# Acylphosphatase and a nanobody: changes at the interface, step by step

The target is acylphosphatase.

Target sequence, numbered from the first residue shown: MQTLSYRIIVTGRVQQVGFRFFTQQKAVELEITGSVQNLPNGDVMIIAYGAEKNMLQFINLLQKGPSRSLVTNIDLQEIPFEALKSFRIVRL

Starting nanobody, numbered the same way, straight along the chain: QVQLVESGGGLVQAGGSLRLSCAASGSIENYLLMGWYRQAPGKQRELVAAIDRSGTINYADSVKGRFTLSRDNAKNTVYLQMNSLKPEDTAVYYCNVLRRRTYWGQGTQVTVSS

A model of the two together, with the target as the first chain:
């Protein structure tokens, strides 16, 4: 069993379209822990930990996004694992 | 960088078949996901089919039983065989791969006439 740990940057029309709520909903469904937040440059940043199969499905759902969004790019960077209990929306 | 070369789109009558190809640079065994999305005019881009590194294939419900995704590791290529095509399958089809970052092909038009 392998756990994947990523920082994910989502680019496109992804703010003010319900993306963070969509992300949290899908993360809970797939037992992904971490967080999602809007970045000042218009991107969305996601910290995600989860089992490989669920993580791959999660990433597929992020590429689709909610109906009002348009995702034009997703970048991943592997990060050190951190044990978290939930998936939360971060507001700065 | 990842280079993607898509081919196989076109115009076909309902009930017909097309085969899309996407050749990727580098070894595709290292990609986390490879697959196809589509976007019809005025609609959101949606997953059609994707294969993960473990070999598991996910299909959209609307294409199950009609479309088959396969890959050829020796040619670094994924294929989408589209059978029993319907007018609602009309869309631009995009190859999509994920390694450390996501890469999208330029898109290839599939048009299904009634």
């Amino acid at each position: 069993m392998q756990t994947l740990s990523y920082r994910i940057i989502v680019t496109g029309r992804v703010q003010q379209v319900g993306f963070r709520f969509f992300t949290q909903q899908k993360a809970v469904e797939l037992e992904i822990t971490g967080s999602v937040q809007n970045l000042p440059n218009g991107d969305v940043m996601i910290i995600a930990y989860g089992a490989e199969k669920n993580m791959l499905q999660f990433i597929n759902l992020l590429q689709k996004g909610p109906s009002r969004s348009l995702v034009t790019n997703i970048d991943l960077q592997e990060i050190p694992f951190e044990a978290l209990k939930s998936f939360r929306i971060v507001r700065l | 960088q990842v280079q993607l070369v898509e081919s196989g789109g076109g115009l076909v009558q309902a009930g017909g078949s097309l085969r899309l190809s996407c050749a990727a640079s580098g070894s595709i065994e290292n990609y986390l996901l490879m697959g196809w999305y589509r976007q019809a005019p005025g609609k959101q881009r949606e997953l059609v089919a994707a294969i993960d590194r473990s070999g598991t294939i996910n299909y959209a419900d609307s294409v199950k039983g009609r479309f088959t995704l396969s890959r050829d590791n020796a040619k670094n290529t994924v294929y989408l065989q589209m059978n029993s095509l319907k007018p609602e399958d009309t869309a631009v089809y995009y190859c999509n791969v994920l390694r450390r970052r996501t890469y999208w092909g330029q898109g290839t038009q599939v048009t299904v006439s009634s």

Everything below, structures and outcomes alike, was computed; no laboratory measurement of binding supports any of it.

**Step 1.** The first swap set, Leu33Arg/Asp52Ile/Thr102Ile, was made on the starting design, which served as the current lead. It was predicted to score below that lead, which stayed in place. In the lead, the binder's Leu33 (first binding loop, CDR1) lay against the target's Ile59 and Asn60, and Asp52 (second loop, CDR2) against Leu56. Thr102 (third loop, CDR3) paired backbone to backbone with the target's Ile74 and also reached that residue's backbone with its side chain. With the three swaps, the model could no longer place the binder with confidence. One likely factor is that isoleucine cannot make the side-chain hydrogen bond that threonine made, though the three changes cannot be separated.

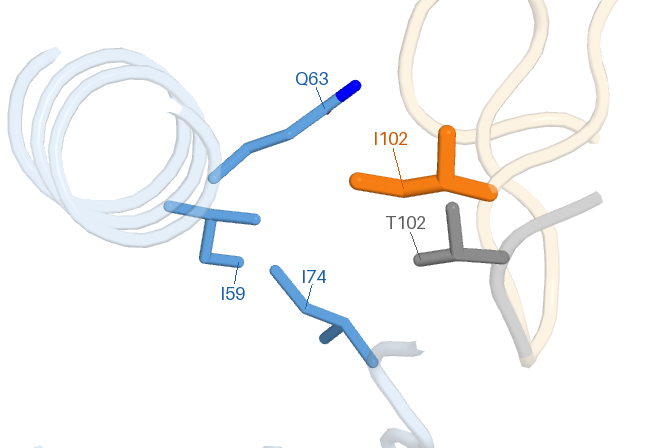
Close-up of Thr102Ile, with the old side chain in gray, the new one in orange and the target's Ile59, Gln63 and Ile74 in blue. In every panel, a dashed line is a polar contact in that particular model; the description keeps to bonds found in a majority of the models.

**Step 2.** Next came Arg53Tyr/Arg100Ile/Thr102Trp, again on the starting design. The trio was expected to hurt badly, and the current lead was kept. Arg53, in CDR2, had formed a salt bridge with the target's Glu52. Arg100, in CDR3, had paired through its backbone with Leu76, and Thr102 had made its bonds to Ile74. None of these contacts could be read reliably in the variant. Tyrosine carries no positive charge to answer Glu52, which may be part of the loss, but the bulky tryptophan and the isoleucine arrived at the same time.

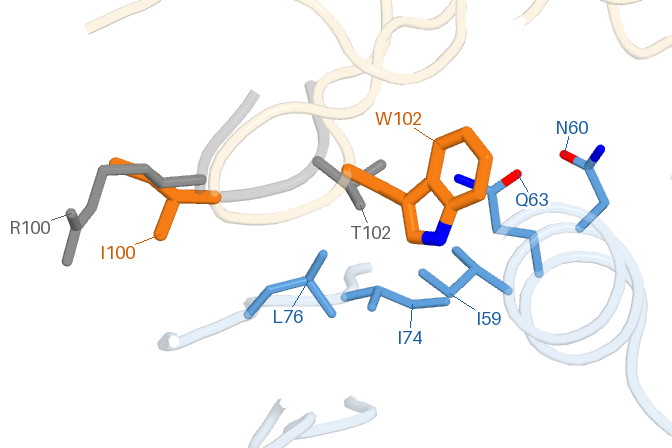
Close-up of Thr102Trp and Arg100Ile, laid onto the earlier design's pose, with the target's Ile59, Asn60, Gln63, Ile74 and Leu76.

**Step 3.** A single swap followed, Arg99Leu in CDR3. The prediction put it level with the current lead, so the lead did not change. Arg99 had no lasting contact with the target, and neither did Leu99. The only recorded difference was elsewhere: the binder's Leu33 no longer rested on the target's Asn60. A side chain that does not engage the target can probably change character at little cost.

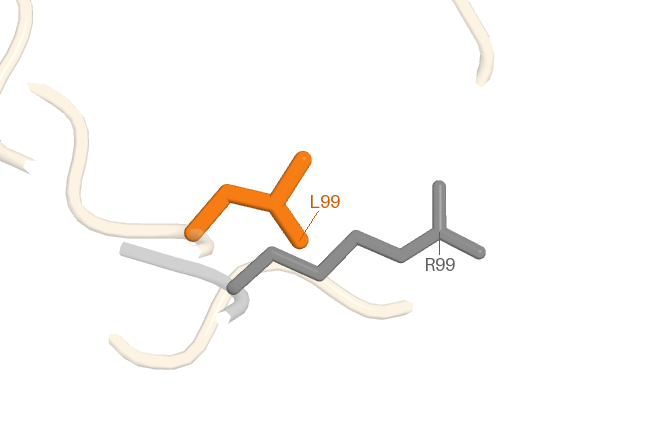
Close-up of Arg99Leu, where no target residue is close enough to be drawn.

**Step 4.** Leu32Phe/Leu33Gly/Leu98Asp altered three leucines of the starting design at once. It was predicted to score far below the current lead and was set aside. Leu32 and Leu33, both in CDR1, had covered the target's Tyr6, Leu56 and Leu76 and its Ile59 and Asn60 respectively, while Leu98 in CDR3 had sat on Leu76. The variant gave no trustworthy pose. Glycine has no side chain to cover anything, and aspartate puts a charge beside a greasy leucine; either could plausibly contribute, and the test does not say which did.

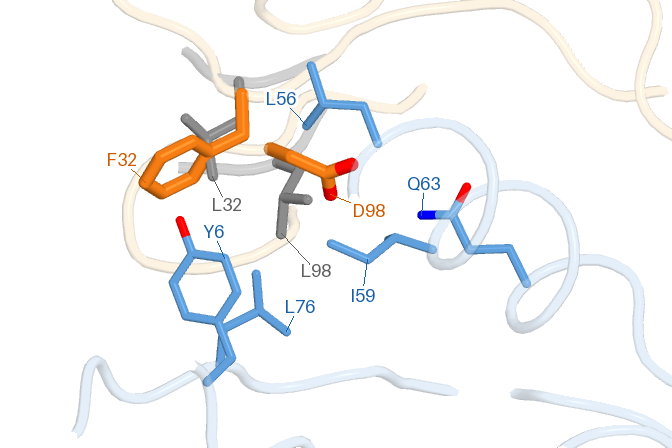
Close-up of Leu32Phe and Leu98Asp, laid onto the earlier design's pose, with the target's Tyr6, Leu56, Ile59, Gln63 and Leu76.

**Step 5.** Ser54Leu/Thr56Leu/Arg100Ser changed two CDR2 positions and one in CDR3. This set was expected to help greatly, and all three swaps were carried forward in a new current lead. Ser54 and Thr56 had made no steady contact with the target. Leu54 now lay across the target's Met1, Glu52, Lys53 and Leu56, and Leu56 of the binder rested on Gln57. Ser100 kept the backbone pairing with Leu76 that Arg100 had made. The added greasy surface in CDR2 is a reasonable explanation, but the share owed to each swap is unknown.

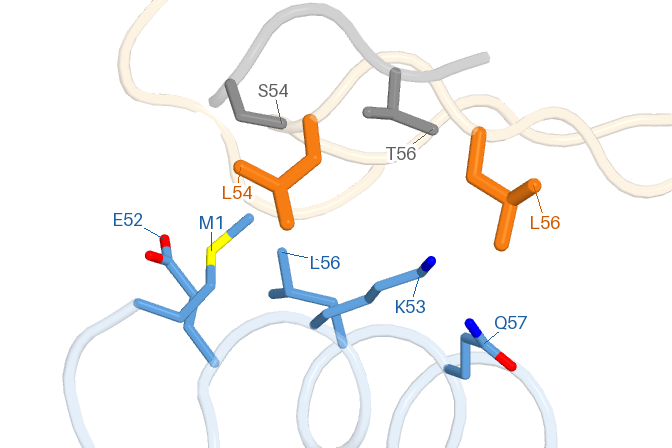
Close-up of Ser54Leu and Thr56Leu, with the target's Met1, Glu52, Lys53, Leu56 and Gln57.

**Step 6.** On the new lead, Met34Leu/Asp52Thr/Arg99Leu was tried, and the model rated it far worse; the lead stood. Met34, in CDR1, touched nothing on the target before or after the swap, and residue 99 only grazed Leu76 in both versions. At position 52 the contact moved from the target's Leu56 to its Asn60. Nearby, the binder's Leu32 gained contact with Leu76 and Arg53 with Leu56, while Thr102 lost its contact with Asn73. This mixed set of small changes does not explain so large a predicted drop.

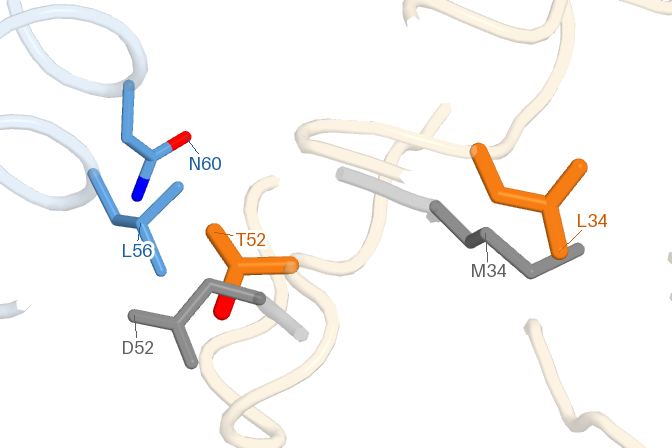
Close-up of Asp52Thr and Met34Leu, with the target's Leu56 and Asn60.

**Step 7.** Asp52Thr was then tested alone on the same lead. By itself it was expected to hurt badly, so aspartate was retained. This isolates position 52: the swap is enough to cause a large predicted loss without any partner. Yet Thr52 still lay against the target's Leu56, just as Asp52 had, so the listed contacts do not account for the result. The loss of a negative charge is one possible reason, and no more than that.

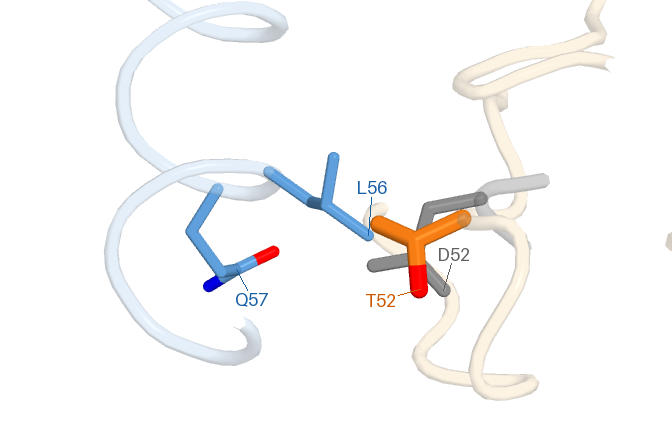
Close-up of Asp52Thr, with the target's Leu56 and Gln57.

**Step 8.** Ile57Leu, in CDR2, came out even with the current lead and was not adopted. Neither isoleucine nor leucine at this position held a steady contact with the target. The two side chains are the same size and equally greasy, so a flat result is unsurprising.

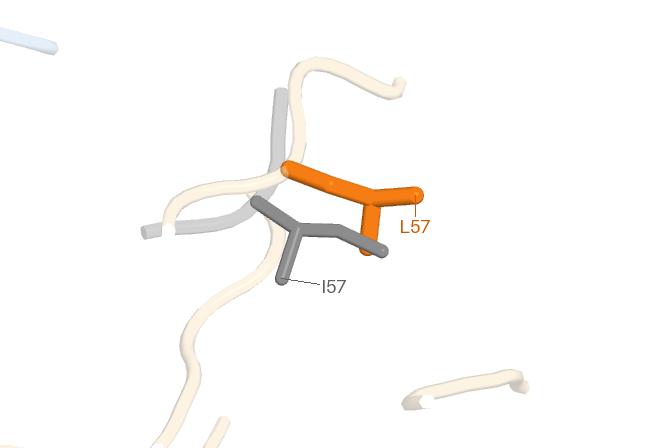
Close-up of Ile57Leu, where no target residue is close enough to be drawn.

**Step 9.** Met34Leu, in CDR1, was the next lone swap. No real difference from the current lead was predicted, and methionine stayed. The residue lacked target contact in both forms. Set beside steps 6 and 7, this suggests that Met34Leu was not what sank the earlier trio.

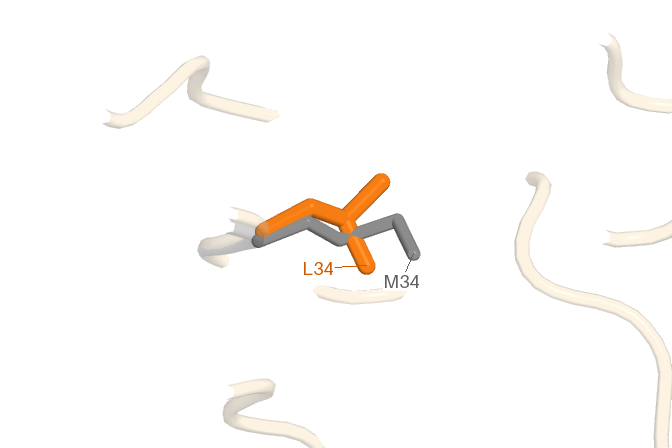
Close-up of Met34Leu, where no target residue is close enough to be drawn.

**Step 10.** Leu32Pro/Leu56Pro/Asn58Ser placed two prolines and a serine on the current lead. Together they were predicted to score below it, and the lead was unchanged. Pro32 and Pro56 made only glancing contact where the leucines had rested on the target's Leu56 and Gln57. Ser58 did settle on Asn60, and the binder's framework residues Gln44, Arg45 and Leu47 picked up contacts with Leu70, Thr72 and Gln63. Against that, Asn96 lost its hydrogen bond to Gln63, Ser100 its backbone pairing with Leu76, and Leu33 its contact with Asn60. Proline is stiff and offers less greasy surface than leucine, which may have cost more than the new contacts returned.

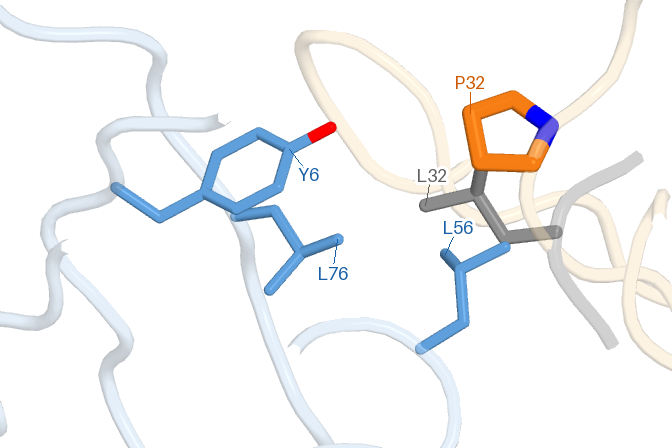
Close-up of Leu32Pro, with the target's Tyr6, Leu56 and Leu76.

**Step 11.** With Asp52Met/Asn96Leu/Arg101Ser, the expected result was far worse than the current lead, which remained. Asp52 had rested on the target's Leu56. In CDR3, Asn96 had been hydrogen-bonded to Gln63, and Arg101 had bonded to Asn73 and lain against Asp75. No dependable pose came back. Leucine cannot replace asparagine's hydrogen bond, and serine lacks arginine's charge beside Asp75, so polar contacts were probably lost; the blame cannot be divided.

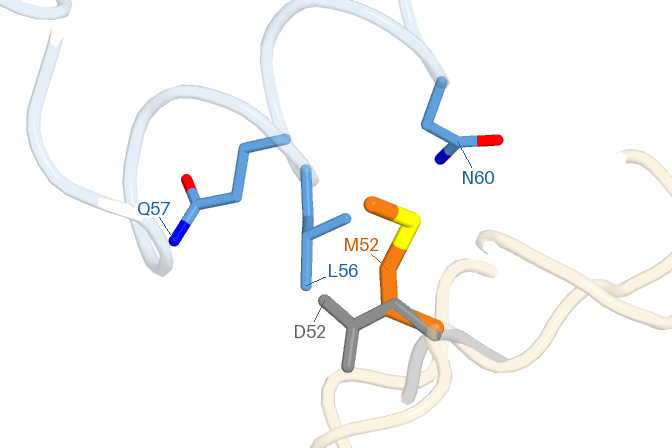
Close-up of Asp52Met, laid onto the earlier design's pose, with the target's Leu56, Gln57 and Asn60.

**Step 12.** Asp52Phe/Leu54Tyr/Leu56Gln rewrote three CDR2 positions of the current lead. The set was predicted to fall far short, and nothing was carried forward. The binder shifted on the target. Phe52 merely brushed Glu52 and Leu56, Tyr54 exchanged its broad leucine contact for Gln2 and Glu52, and Gln56 only skimmed Lys53. Contacts from the binder's Leu33, Leu98 and Thr102 to Ile59, Ile74 and Asn73 also disappeared. Swapping two leucines for more polar side chains may have weakened the greasy patch, though Asp52Phe changed alongside them.

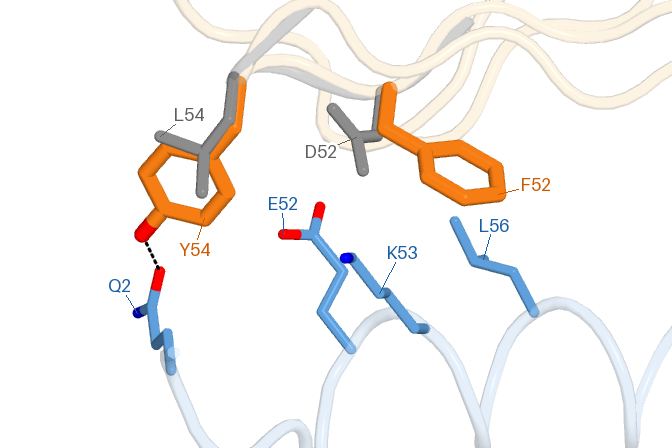
Close-up of Leu54Tyr and Asp52Phe, with the old binder laid onto the new pose and the target's Gln2, Glu52, Lys53 and Leu56.

**Step 13.** Leu54Ala/Ser100Gly/Arg101Asn was expected to be much weaker than the current lead, so the lead held. Leu54 had covered Met1, Glu52, Lys53 and Leu56 of the target, Ser100 had paired with Leu76 through its backbone, and Arg101 had engaged Asn73 and Asp75. The variant's placement was too uncertain to trace any of these. Alanine is far smaller than leucine and asparagine is uncharged, so less contact at both ends is a fair guess, not a demonstrated cause.

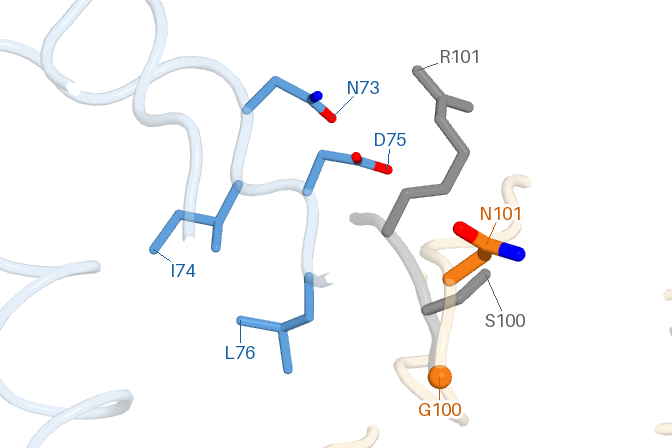
Close-up of Arg101Asn and Ser100Gly, with the target's Asn73, Ile74, Asp75 and Leu76.

**Step 14.** Asn58Asp, a single swap in CDR2, was predicted to score far above the current lead and became part of a new one. Asn58 had only grazed the target's Asn60. Asp58 formed a hydrogen bond with Asn60 and a salt bridge with Lys64, and the binder's Arg45 gained a bond to the backbone of Val71. Since nothing else was changed, the predicted gain belongs to this swap. A negative charge meeting a lysine is the natural explanation.

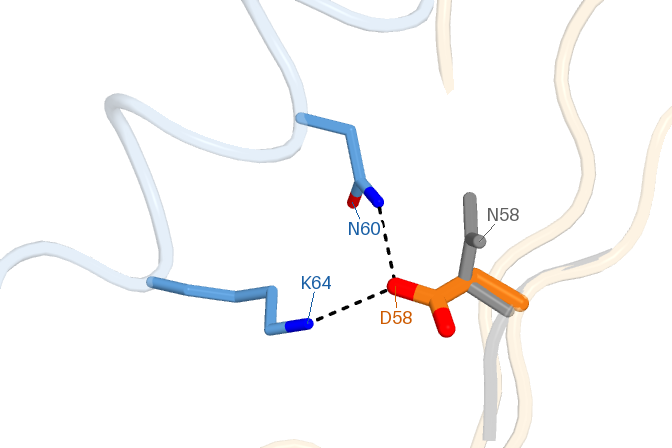
Close-up of Asn58Asp, with the target's Asn60 and Lys64.

**Step 15.** Leu32Val, in CDR1, was tried on this newer lead. It was rated about equal, and leucine was kept. Leu32 had rested on the target's Leu56; Val32 lay instead against Ile59 and Leu76. The binder's Arg53 also came to rest on Leu56, and the backbone of Thr102 bonded to Asn73. Both side chains are greasy, and one set of contacts seems to have stood in for the other.

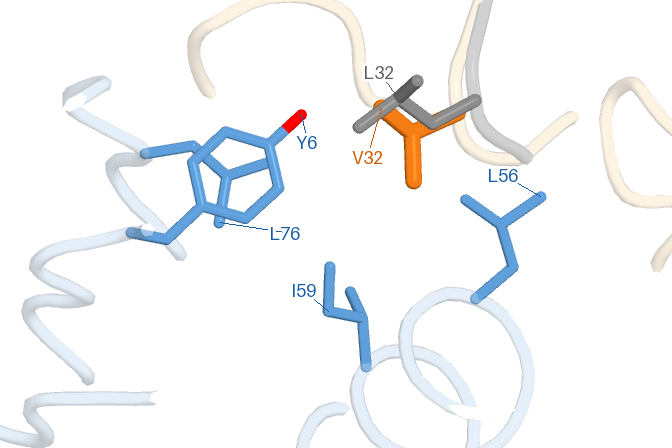
Close-up of Leu32Val, with the target's Tyr6, Leu56, Ile59 and Leu76.

**Step 16.** Leu54His returned to CDR2 with one change. It was expected to hurt, and the current lead kept its leucine. Leu54 had spread over the target's Glu52, Lys53 and Leu56, whereas His54 touched only Glu52, to which it also hydrogen-bonded. The new polar bond apparently did not make up for the lost greasy contact.

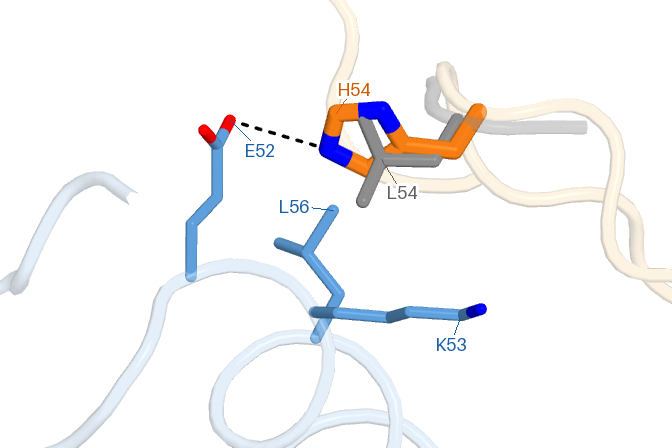
Close-up of Leu54His, with the target's Glu52, Lys53 and Leu56.

**Step 17.** Leu33Pro/Leu56Trp/Ser100Thr touched all three binding loops, and the model placed it far below the current lead, which was retained. Leu33 had lain on the target's Ile59 and Asn60, Leu56 on Gln57, and Ser100 had paired with Leu76 through its backbone. No clear pose survived. Stiff proline and oversized tryptophan are both poor stand-ins for leucine, but which swap mattered most cannot be told.

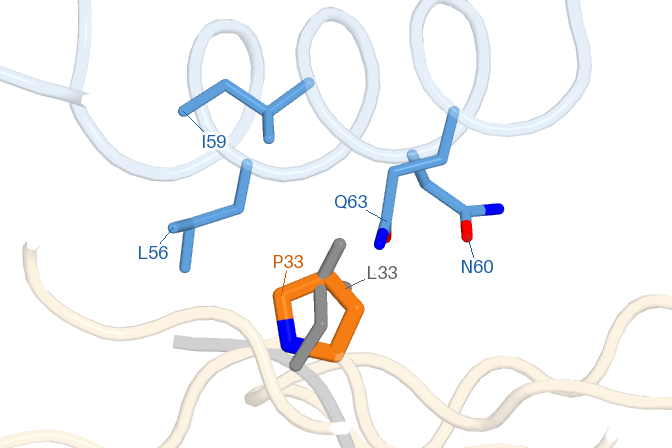
Close-up of Leu33Pro, with the target's Leu56, Ile59, Asn60 and Gln63.

**Step 18.** Leu33Ile/Asp52Trp/Ser100Trp was likewise predicted to score far below the current lead, and none of it was kept. The same contacts at 33 and 100 were put at stake, along with Asp52 against the target's Leu56, and the binder's position again became unreliable. Two large tryptophans in place of small polar residues may simply not have fitted. Leu33Ile is a much milder change, but its own effect was not isolated.

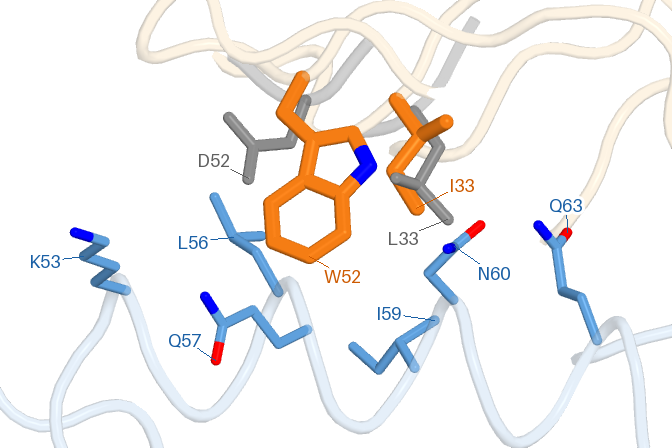
Close-up of Leu33Ile and Asp52Trp, with the target's Lys53, Leu56, Gln57, Ile59, Asn60 and Gln63.

The best design overall was therefore the lead from step 14, which carries Ser54Leu, Thr56Leu, Arg100Ser and Asn58Asp. It is predicted to bind far better than the starting nanobody.

Final sequence: QVQLVESGGGLVQAGGSLRLSCAASGSIENYLLMGWYRQAPGKQRELVAAIDRLGLIDYADSVKGRFTLSRDNAKNTVYLQMNSLKPEDTAVYYCNVLRSRTYWGQGTQVTVSS

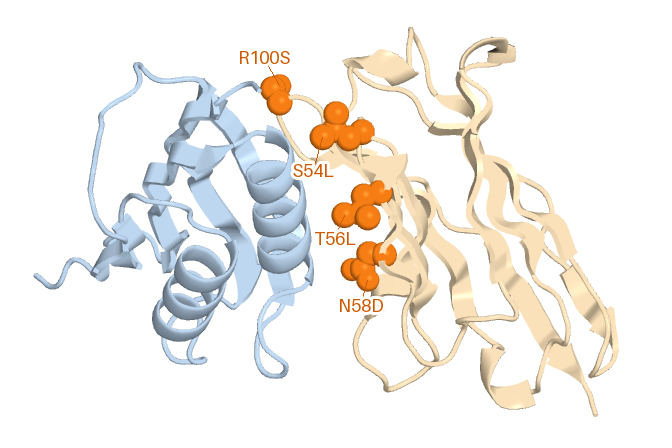
The whole final complex, with the target in pale blue, the binder in pale orange and the side chains that differ from the start as orange spheres.

**What this target wants from a binder**

The predictions favor a nanobody that covers the target's helical stretch from Glu52 to Lys64 and lines up CDR3 with the strand from Thr72 to Leu76.

The clearest lessons come from single swaps. Position 58 wants a negative charge: aspartate there reaches the target's Lys64 and Asn60. Position 52 wants to stay aspartate; threonine alone was costly, and every set that replaced this residue fared worse, though the contacts do not show why. Position 54 favors leucine over histidine, in keeping with a greasy side chain that spreads over Glu52, Lys53 and Leu56. Position 32 accepts leucine or valine.

Other lessons are less certain, because the edits came in groups. Leucine at 56 arrived with a winning set, and the sets that replaced it with proline, glutamine or tryptophan all did worse. Leucine at 33 and 98, arginine at 53 and 101, asparagine at 96 and threonine at 102 are sensible to keep, since each touches the target and no set that changed one of them improved the prediction. At 100, serine preserves the backbone pairing with Leu76, while the sets that brought in isoleucine, glycine, threonine or tryptophan all lost ground.

Positions 34, 57 and 99 have little or no contact with the target, and leucine at each was neutral when tested alone, so they offer little leverage. The predictions advise against giving up the charge at 52, trading the greasy contact at 54 for a polar one, or changing several contact residues at once.